# Shaping a minibinder against an LprI-family protein

A glycine at the end of an acidic loop marks this site, leaving the backbone exposed just before a helix begins. Around it lie more aspartates and glutamates, and farther along is a loop of small residues. The target was a lysozyme inhibitor LprI N-terminal domain-containing protein from Pseudomonadota, possibly just one domain of it.

Target sequence: MTLLLLVAFPVLAQECSATDAQAVESSVDSLDSWGSIHAAYQRYSYCDDGAIAEGFTDRVVHLLATQWASLSQVRRLIAHDPEFQDFVLRHINASALTSELDRVAHLARHQCPRSATLLCNQIAEAASER

Starting binder, a 65-residue design with two helices: MSEKEREFLWYEPQFFKYFFRKLRAKLEEVSKIESPEEKREILKRFFKASNKQFDLMVERRLFRR

A model of the two together, with the target as the first chain:
């Protein structure tokens, strides 16, 4: 009787070429909706460091601060793609504007939809570590 | 200079472009704060967050394939 050994190969992340890095870097400042941020994340998550991560952080925090009503769309995207939650949360950090981080923390504490309590708590914690 | 080091030089200017843009904005924010200790803590956290992204870039672009 032959037992087949299932060897779990690590999934090699696609390497971020200079071409990929330039493409996402040149577009990151124009991401003005959660749909466009999510699409860029899905396509370029392997490039998410350095300048590109700094750009994503600016866009995530800005949309939370200025378009808080769109939190319901963030929740739908997370339901569809659970790893997007970690992406959003790691891009709430002290490299963003302090004024926007303070606004996000305030909104998460005082304007949280009843159905989003856990996500709001995580957002408030991340924004308060500024 | 190794090939990996030459490839890293493609990313370095872009990181510092974002870093200096964000540093200037952060300095404008803290210039309105009177407390030296509060200024220090805000700037300390800014540099820590920015340095984390620089270190990750170095690790991924120089050491991972």
């Amino acid at each position: 009787m032959t037992l087949l050994l299932l060897v779990a190969f690590p999934v090699l992340a696609q390497e971020c070429s200079a071409t990929d890095a330039q493409a996402v870097e040149s577009s990151v400042d124009s991401l003005d909706s959660w749909g466009s941020i999510h699409a860029a994340y899905q396509r370029y998550s392997y490039c998410d460091d350095g300048a590109i991560a700094e750009g994503f952080t600016d866009r995530v925090v800005h949309l939370l601060a200025t378009q808080w009503a769109s939190l319901s769309q963030v929740r739908r995207l997370i339901a569809h793609d659970p790893e997007f939650q970690d992406f959003v949360l790691r891009h709430i950090n002290a490299s963003a504007l302090t004024s926007e981080l303070d606004r996000v923390a305030h909104l998460a504490r005082h304007q949280c939809p009843r159905s989003a309590t856990l996500l709001c708590n995580q957002i408030a914690e991340a924004a308060s570590e500024r | 200079m190794s090939e990996k080091e030459r490839e890293f030089l493609w990313y370095e200017p872009q990181f510092f472009k974002y870093f200096f843009r964000k540093l200037r904005a952060k300095l404008e924010e803290v210039s309105k704060i009177e407390s030296p200790e509060e200024k220090r803590e805000i700037l300390k956290r800014f540099f820590k967050a920015s340095n984390k992204q620089f270190d990750l870039m170095v690790e991924r672009r120089l050491f991972r394939r």

All structures and binding effects described here came from prediction, with nothing tested at the bench. Each variant mutated the binder and was compared with the running best, initially the starting design.

## The second helix and its target partners

The first variant was F46W, at a phenylalanine resting against the target's Ser95. It was predicted to bind far worse. Tryptophan still met Ser95, but the binder's Lys26 and Glu29 lost hydrogen bonds to target Ala94 and Ser99, so the larger ring may have nudged its neighbours out of place.

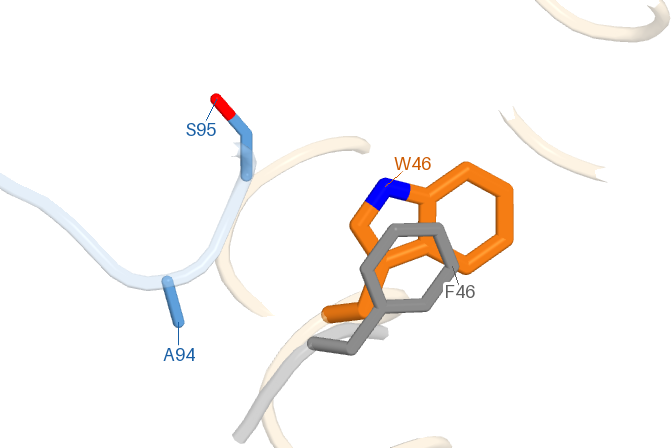
F46W beside target Ala94 and Ser95, with the old side chain in gray, the new one in orange and target residues in blue. Dashes in these pictures mark polar contacts in a single prediction; the description keeps to bonds found in a majority of the models.

I42A and R60A came together. Ile42 only grazed target Thr98, whereas Arg60 formed a salt bridge with target Asp49 and a hydrogen bond to the Asp48 backbone. Predicted binding was much worse. Ala42 made no lasting contact and Ala60 scarcely reached Asp49. Losing a positive partner for the acidic loop is the likelier cause, though the mutations were not separated.

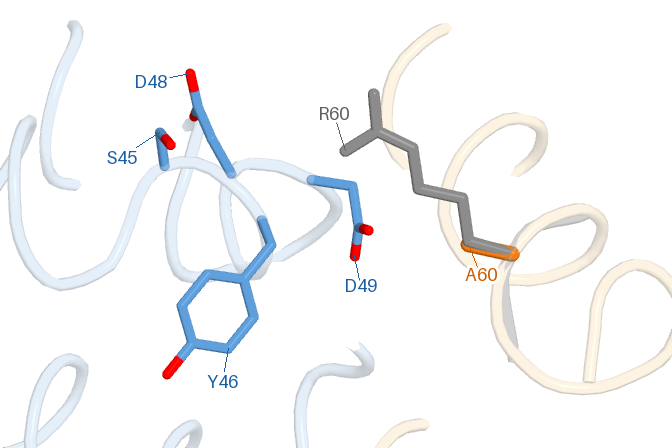
R60A with target Ser45, Tyr46, Asp48 and Asp49.

R45W replaced an arginine that hydrogen-bonded to the backbone of target Arg130 while lying close to its like charge. The model predicted worse binding. Tryptophan kept that bond and added packing on target Glu129, so the contacts do not explain the decline.

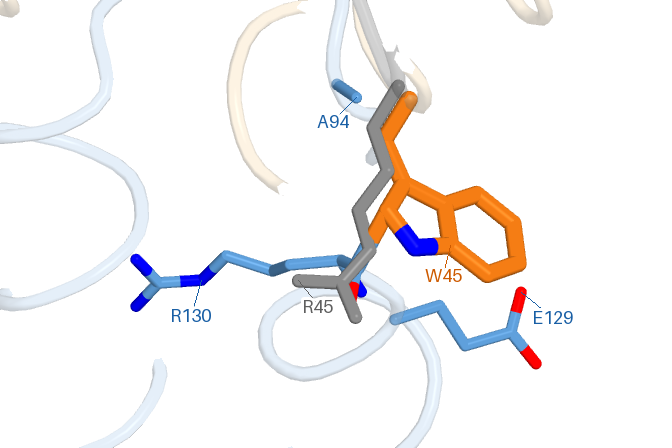
R45W near target Ala94, Glu129 and Arg130.

Next, A49N and M57F changed an alanine tucked against target Ala94 and Ser95 and a methionine lying over target Gly50. This variant was predicted to bind far worse. The model could not place it reliably, leaving no contacts to interpret and neither mutation singled out.

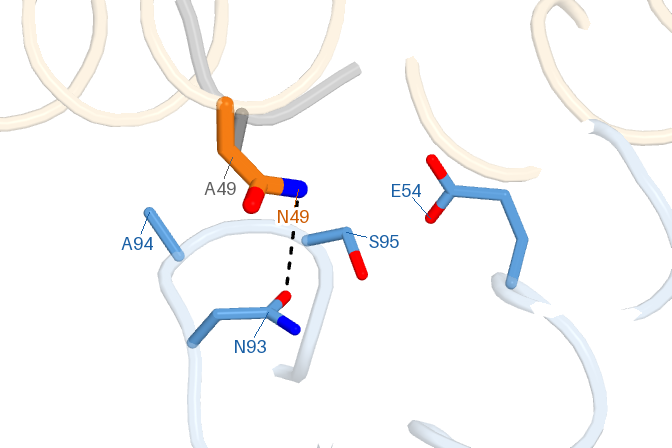
A49N with target Glu54, Asn93, Ala94 and Ser95.

S50P altered a serine that just brushed the target's Glu54. Again the prediction was for much worse binding, with no trustworthy placement. Proline lacks the amide hydrogen a helix needs, and it probably distorted the second helix.

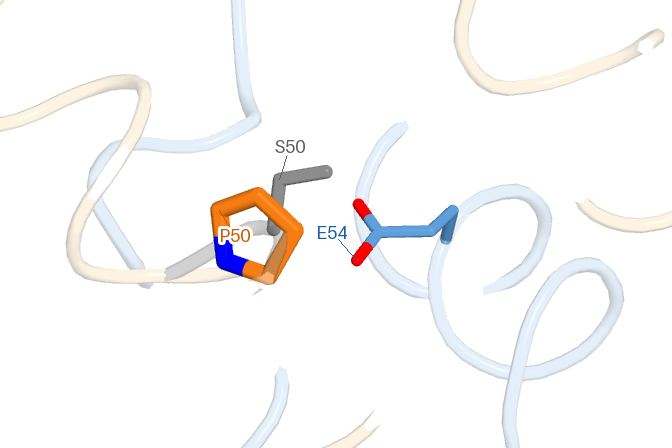
S50P beside target Glu54.

## Around the glycine and along the far edge

In the binder's first helix, F15E removed a ring that lay against target Gly50. The variant was expected to bind far worse. Glutamate found a hydrogen bond to the backbone of target Ala51 but sat near the like-charged target Glu25, and the binder's Lys22 lost its salt bridge to target Glu54. An acid seems a poor substitute for nonpolar cover on so negative a surface.

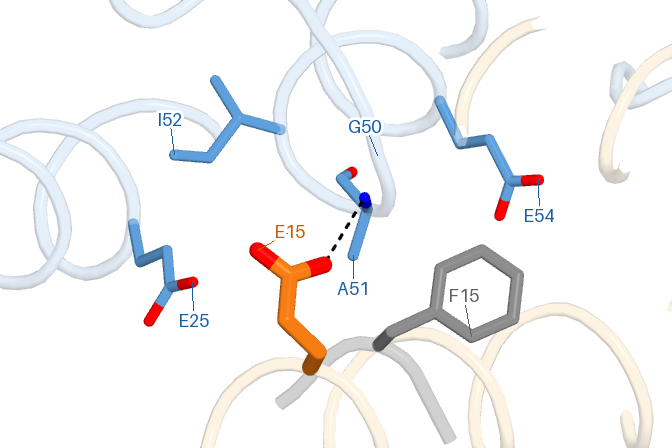
F15E among target Glu25, Gly50, Ala51, Ile52 and Glu54.

I42L returned to the isoleucine at the fringe of target Thr98. Binding was predicted to be worse, even though leucine packed more fully on that threonine. The contacts offer no reason for this.

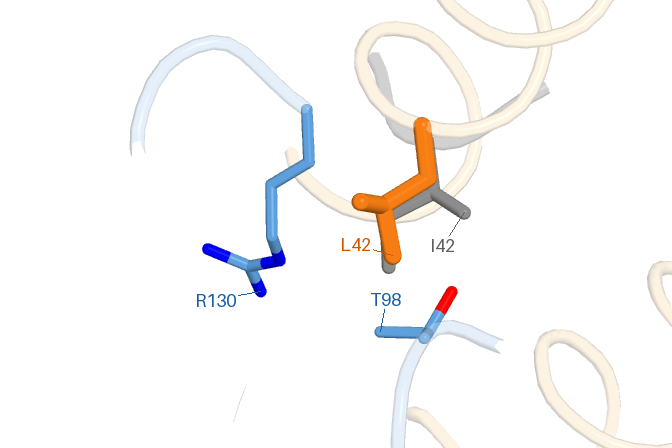
I42L with target Thr98 and Arg130.

R45H revisited the arginine alongside target Arg130. Predicted binding was essentially unchanged. Histidine retained the backbone hydrogen bond and packed on target Glu129 and Arg130, while the binder's Glu38 gained a salt bridge to Arg130. Relieving the like-charge pairing apparently brought no net benefit.

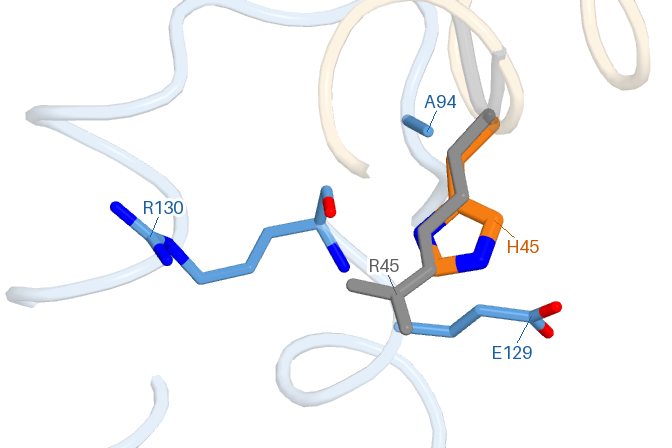
R45H near target Ala94, Glu129 and Arg130.

K26S shortened a lysine that hydrogen-bonded to target Thr98 and the backbones of Ala94 and Ala96. The result was far worse predicted binding. Serine only skimmed target Leu97, and the binder's Glu29 also lost a hydrogen bond to Thr98. Lysine's reach, and an amine that can serve several acceptors, probably suited this loop.

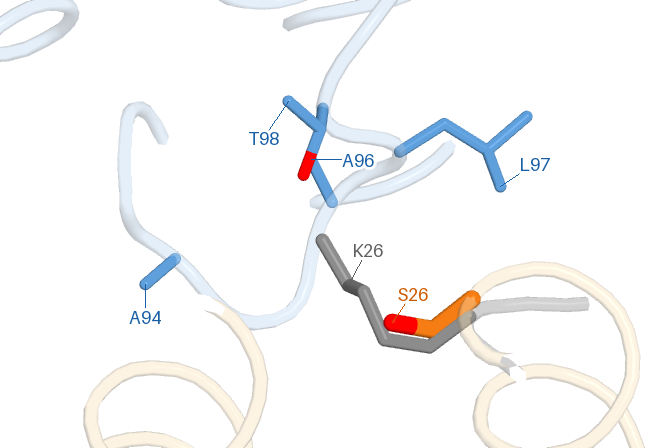
K26S facing target Ala94, Ala96, Leu97 and Thr98.

## The acidic centre and its borders

Y18R was paired with S50M. Tyr18 hydrogen-bonded to target Glu25 and Asp29 and packed on Glu25, Ala51, Glu54 and Gly55; Ser50 hardly met target Glu54. The variant was predicted to bind better and became the running best. Arg18 formed salt bridges with Glu25 and Asp29 and bonded to the Ala51 backbone, while Met50 packed on target Glu54 and Ser95. Better charge matching and fuller packing are both plausible, and the credit cannot be divided.

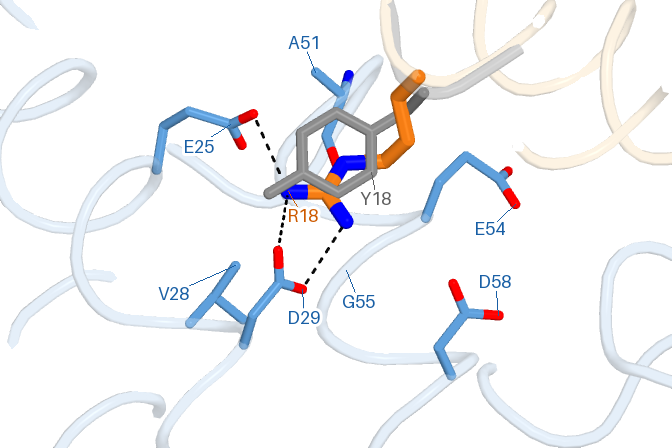
Y18R with target Glu25, Val28, Asp29, Ala51, Glu54, Gly55 and Asp58.

On this new background, M50H replaced the methionine spanning target Glu54 and Ser95. The model predicted far worse binding. Histidine packed only on Ser95, the binder shifted, and its Trp10 and Tyr11 lost contacts near the target's N-terminal end. A rigid ring may fit this space less easily than a flexible chain.

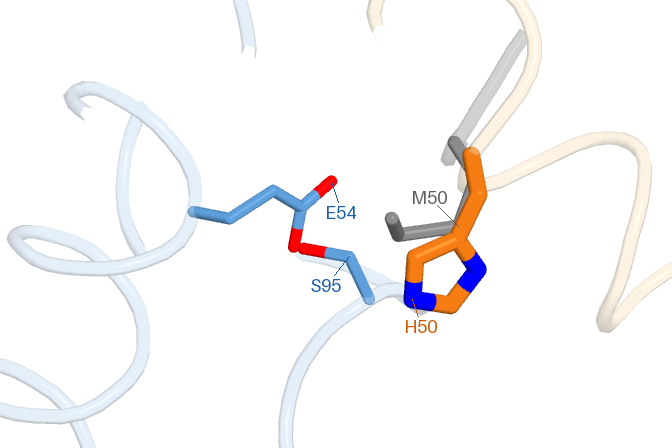
M50H beside target Glu54 and Ser95.

A49I enlarged the alanine against target Ala94 and Ser95. It was predicted to bind about as well, and was not kept. Isoleucine also reached target Asn93, but the binder's Met50 left Ser95 and its Gln53 lost a backbone hydrogen bond to target Gly50. The gains and losses perhaps cancelled.

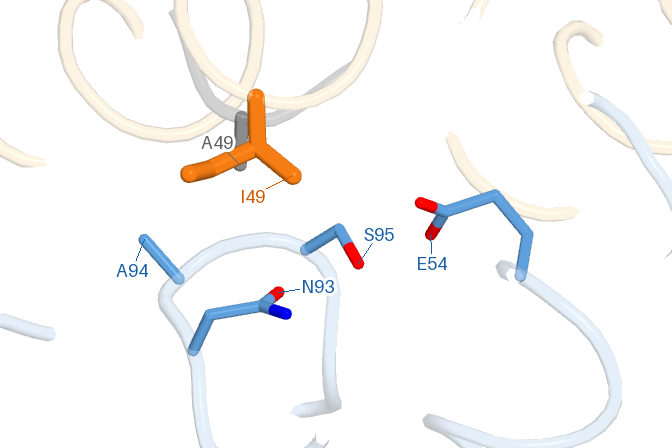
A49I with target Glu54, Asn93, Ala94 and Ser95.

M50R and M57Y exchanged the methionine on target Glu54 and Ser95 and the one over target Gly50. Together they were predicted to bind worse. Arg50 gained a salt bridge with Glu54 but left Ser95, and Tyr57 packed on target Asp49 instead of Gly50. Either loss of packing could have outweighed the new charge pair.

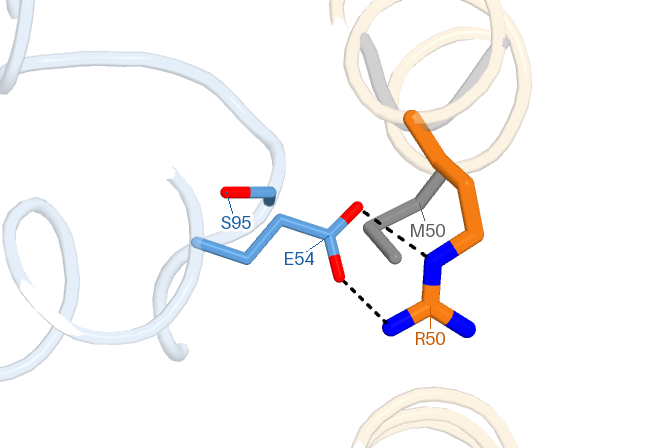
M50R beside target Glu54 and Ser95.

The next variant combined R18Y, at the arginine bridging target Glu25 and Asp29, with L56K, at a leucine against target Asp49. Worse binding was predicted. The restored tyrosine packed without forming polar bonds, and Lys56 stayed on Asp49 but approached the like charge of target Arg90. This fits a benefit from Arg18, although the lysine clouds the comparison.

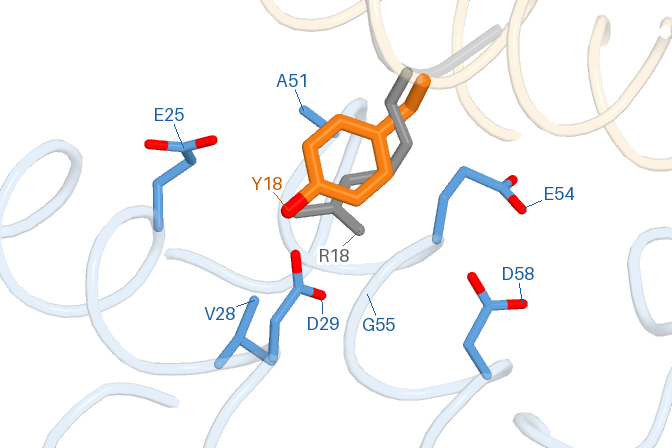
R18Y with target Glu25, Val28, Asp29, Ala51, Glu54, Gly55 and Asp58.

M57F was then tried alone, at the methionine covering target Gly50. It was expected to bind worse. Phenylalanine still covered the glycine, but the binder's Trp10 lost target Ala21 and its Arg61 lost the backbone of target Tyr46, suggesting that the ring unsettled the fit. The milder decline hints that A49N contributed to the earlier pair's result, though the backgrounds differed.

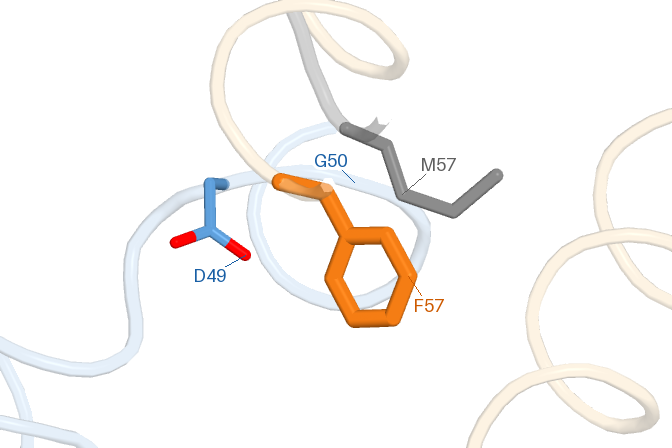
M57F over target Asp49 and Gly50.

R18K with M50H changed both the arginine at target Glu25 and Asp29 and the methionine at target Glu54 and Ser95. This pair was predicted to bind worse. Lys18 kept the Asp29 salt bridge but lost Glu25, while His50 hydrogen-bonded to Glu54 without methionine's packing. Arginine's broad tip may span the acids better, but histidine had already been costly alone, so lysine's own effect is uncertain.

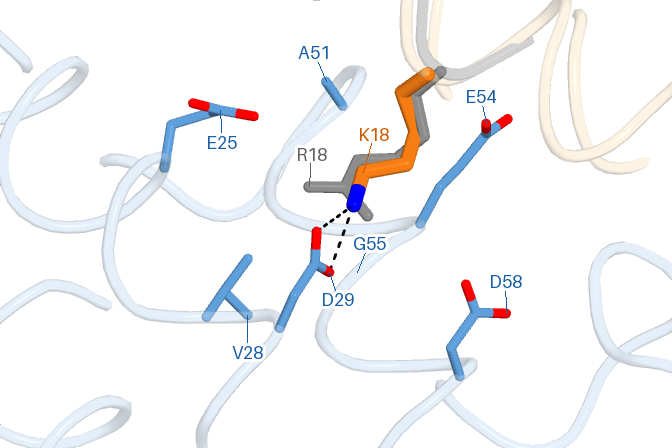
R18K with target Glu25, Val28, Asp29, Ala51, Glu54, Gly55 and Asp58.

## The flanking loops and the rim

A49S accompanied R61Q. Ala49 sat on target Ala94 and Ser95; Arg61 packed on target Cys16, bonded to the Tyr46 backbone and paired with Asp49. The prediction was for worse binding. Serine preserved alanine's contacts, whereas glutamine retained only a glancing touch on Cys16, and the binder's Arg60 lost the backbone of target Asp48. A weaker hold on the acidic loop is the likely, though unisolated, cause.

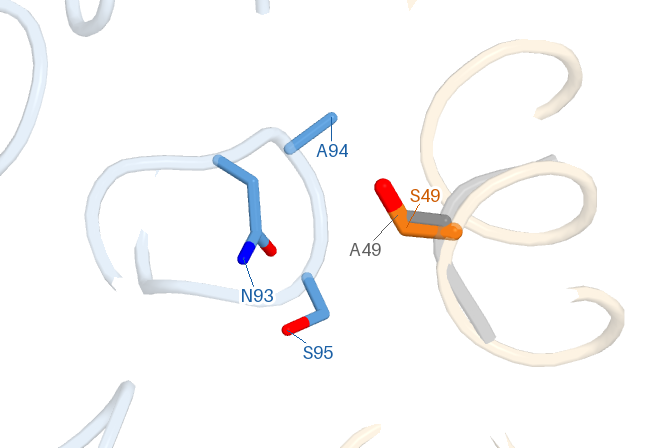
A49S near target Asn93, Ala94 and Ser95.

R45K swapped the arginine that, in the running best, simply packed on target Arg130. The model saw no real change in binding, and arginine stayed. Lysine packed there too and hydrogen-bonded to the Arg130 backbone, consistent with a fairly tolerant edge position.

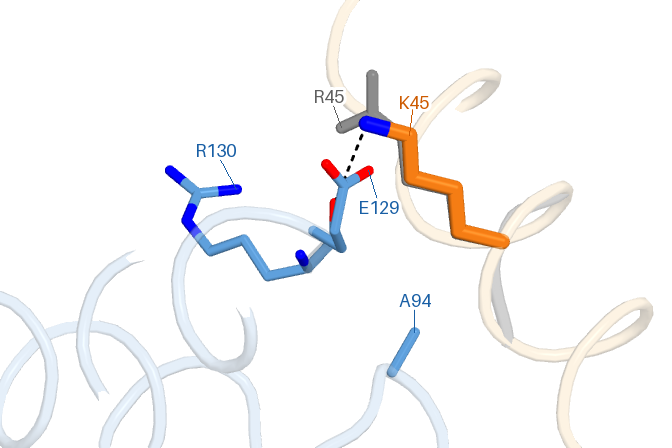
R45K near target Ala94, Glu129 and Arg130.

R21Y replaced an arginine salt-bridged to target Asp29. This variant was predicted to bind better and became the running best. Tyrosine itself made no persistent target contact. Instead, the binder's Phe8 settled onto target Ser17, Ala18 and Ala21, while its Tyr11 left target Cys16 and Ala21. The gain may reflect a reseating of the first helix, but the contacts do not show how tyrosine would cause it.

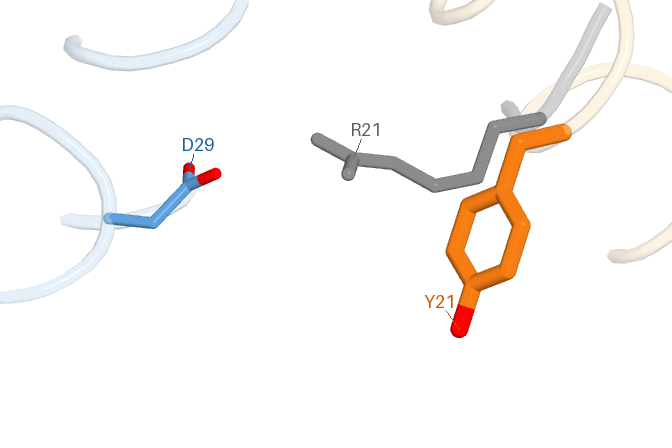
R21Y beside target Asp29.

## The whole interface

The overall best design carried Y18R, S50M and R21Y. It was predicted to bind far better than the start, with a confidently modelled interface.

Final sequence: MSEKEREFLWYEPQFFKRFFYKLRAKLEEVSKIESPEEKREILKRFFKAMNKQFDLMVERRLFRR

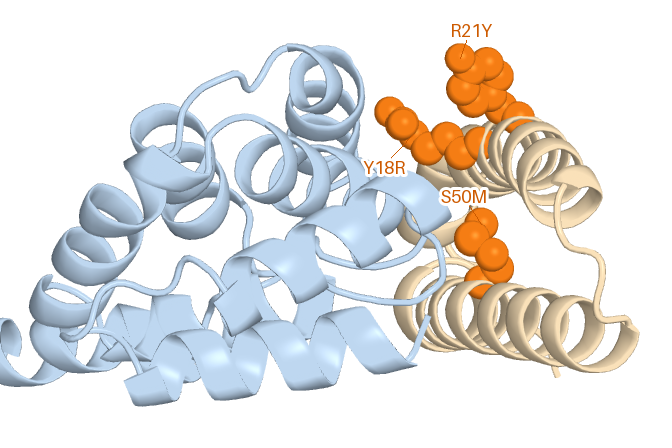
The final complex, with the target in pale blue, the binder in pale orange and side chains that differ from the start as orange spheres.

The predictions favor positive side chains aimed at this target's acids: binder Arg18 at Glu25 and Asp29, Lys22 at Glu54 and Asp58, and Arg60 and Arg61 at Asp49. Support for the arginines came from paired mutations, and Lys22 was never varied. Binder Lys26 supplied the long hydrogen-bond donor for the target loop from Ala94 to Thr98, aided by the untested Glu29.

Between these polar anchors, the predictions favor well-fitted nonpolar groups: binder Phe15 by target Gly50, Phe46 on target Ser95, and flexible methionines at binder positions 50 and 57. Binder position 21 did better with tyrosine than with a salt-bridging arginine, apparently indirectly, and in the final model the binder's Phe8, Trp10 and Tyr11 lay across the target's N-terminal region and acidic loop. Binder position 45 tolerated histidine or lysine, and position 49 isoleucine.

The predictions argue against an acid at binder position 15, a short side chain at 26, leucine at 42, tryptophan at 45 or 46, proline or histidine at 50, and phenylalanine at 57. An added contact was no guarantee of better predicted binding, and it often came at the expense of contacts elsewhere.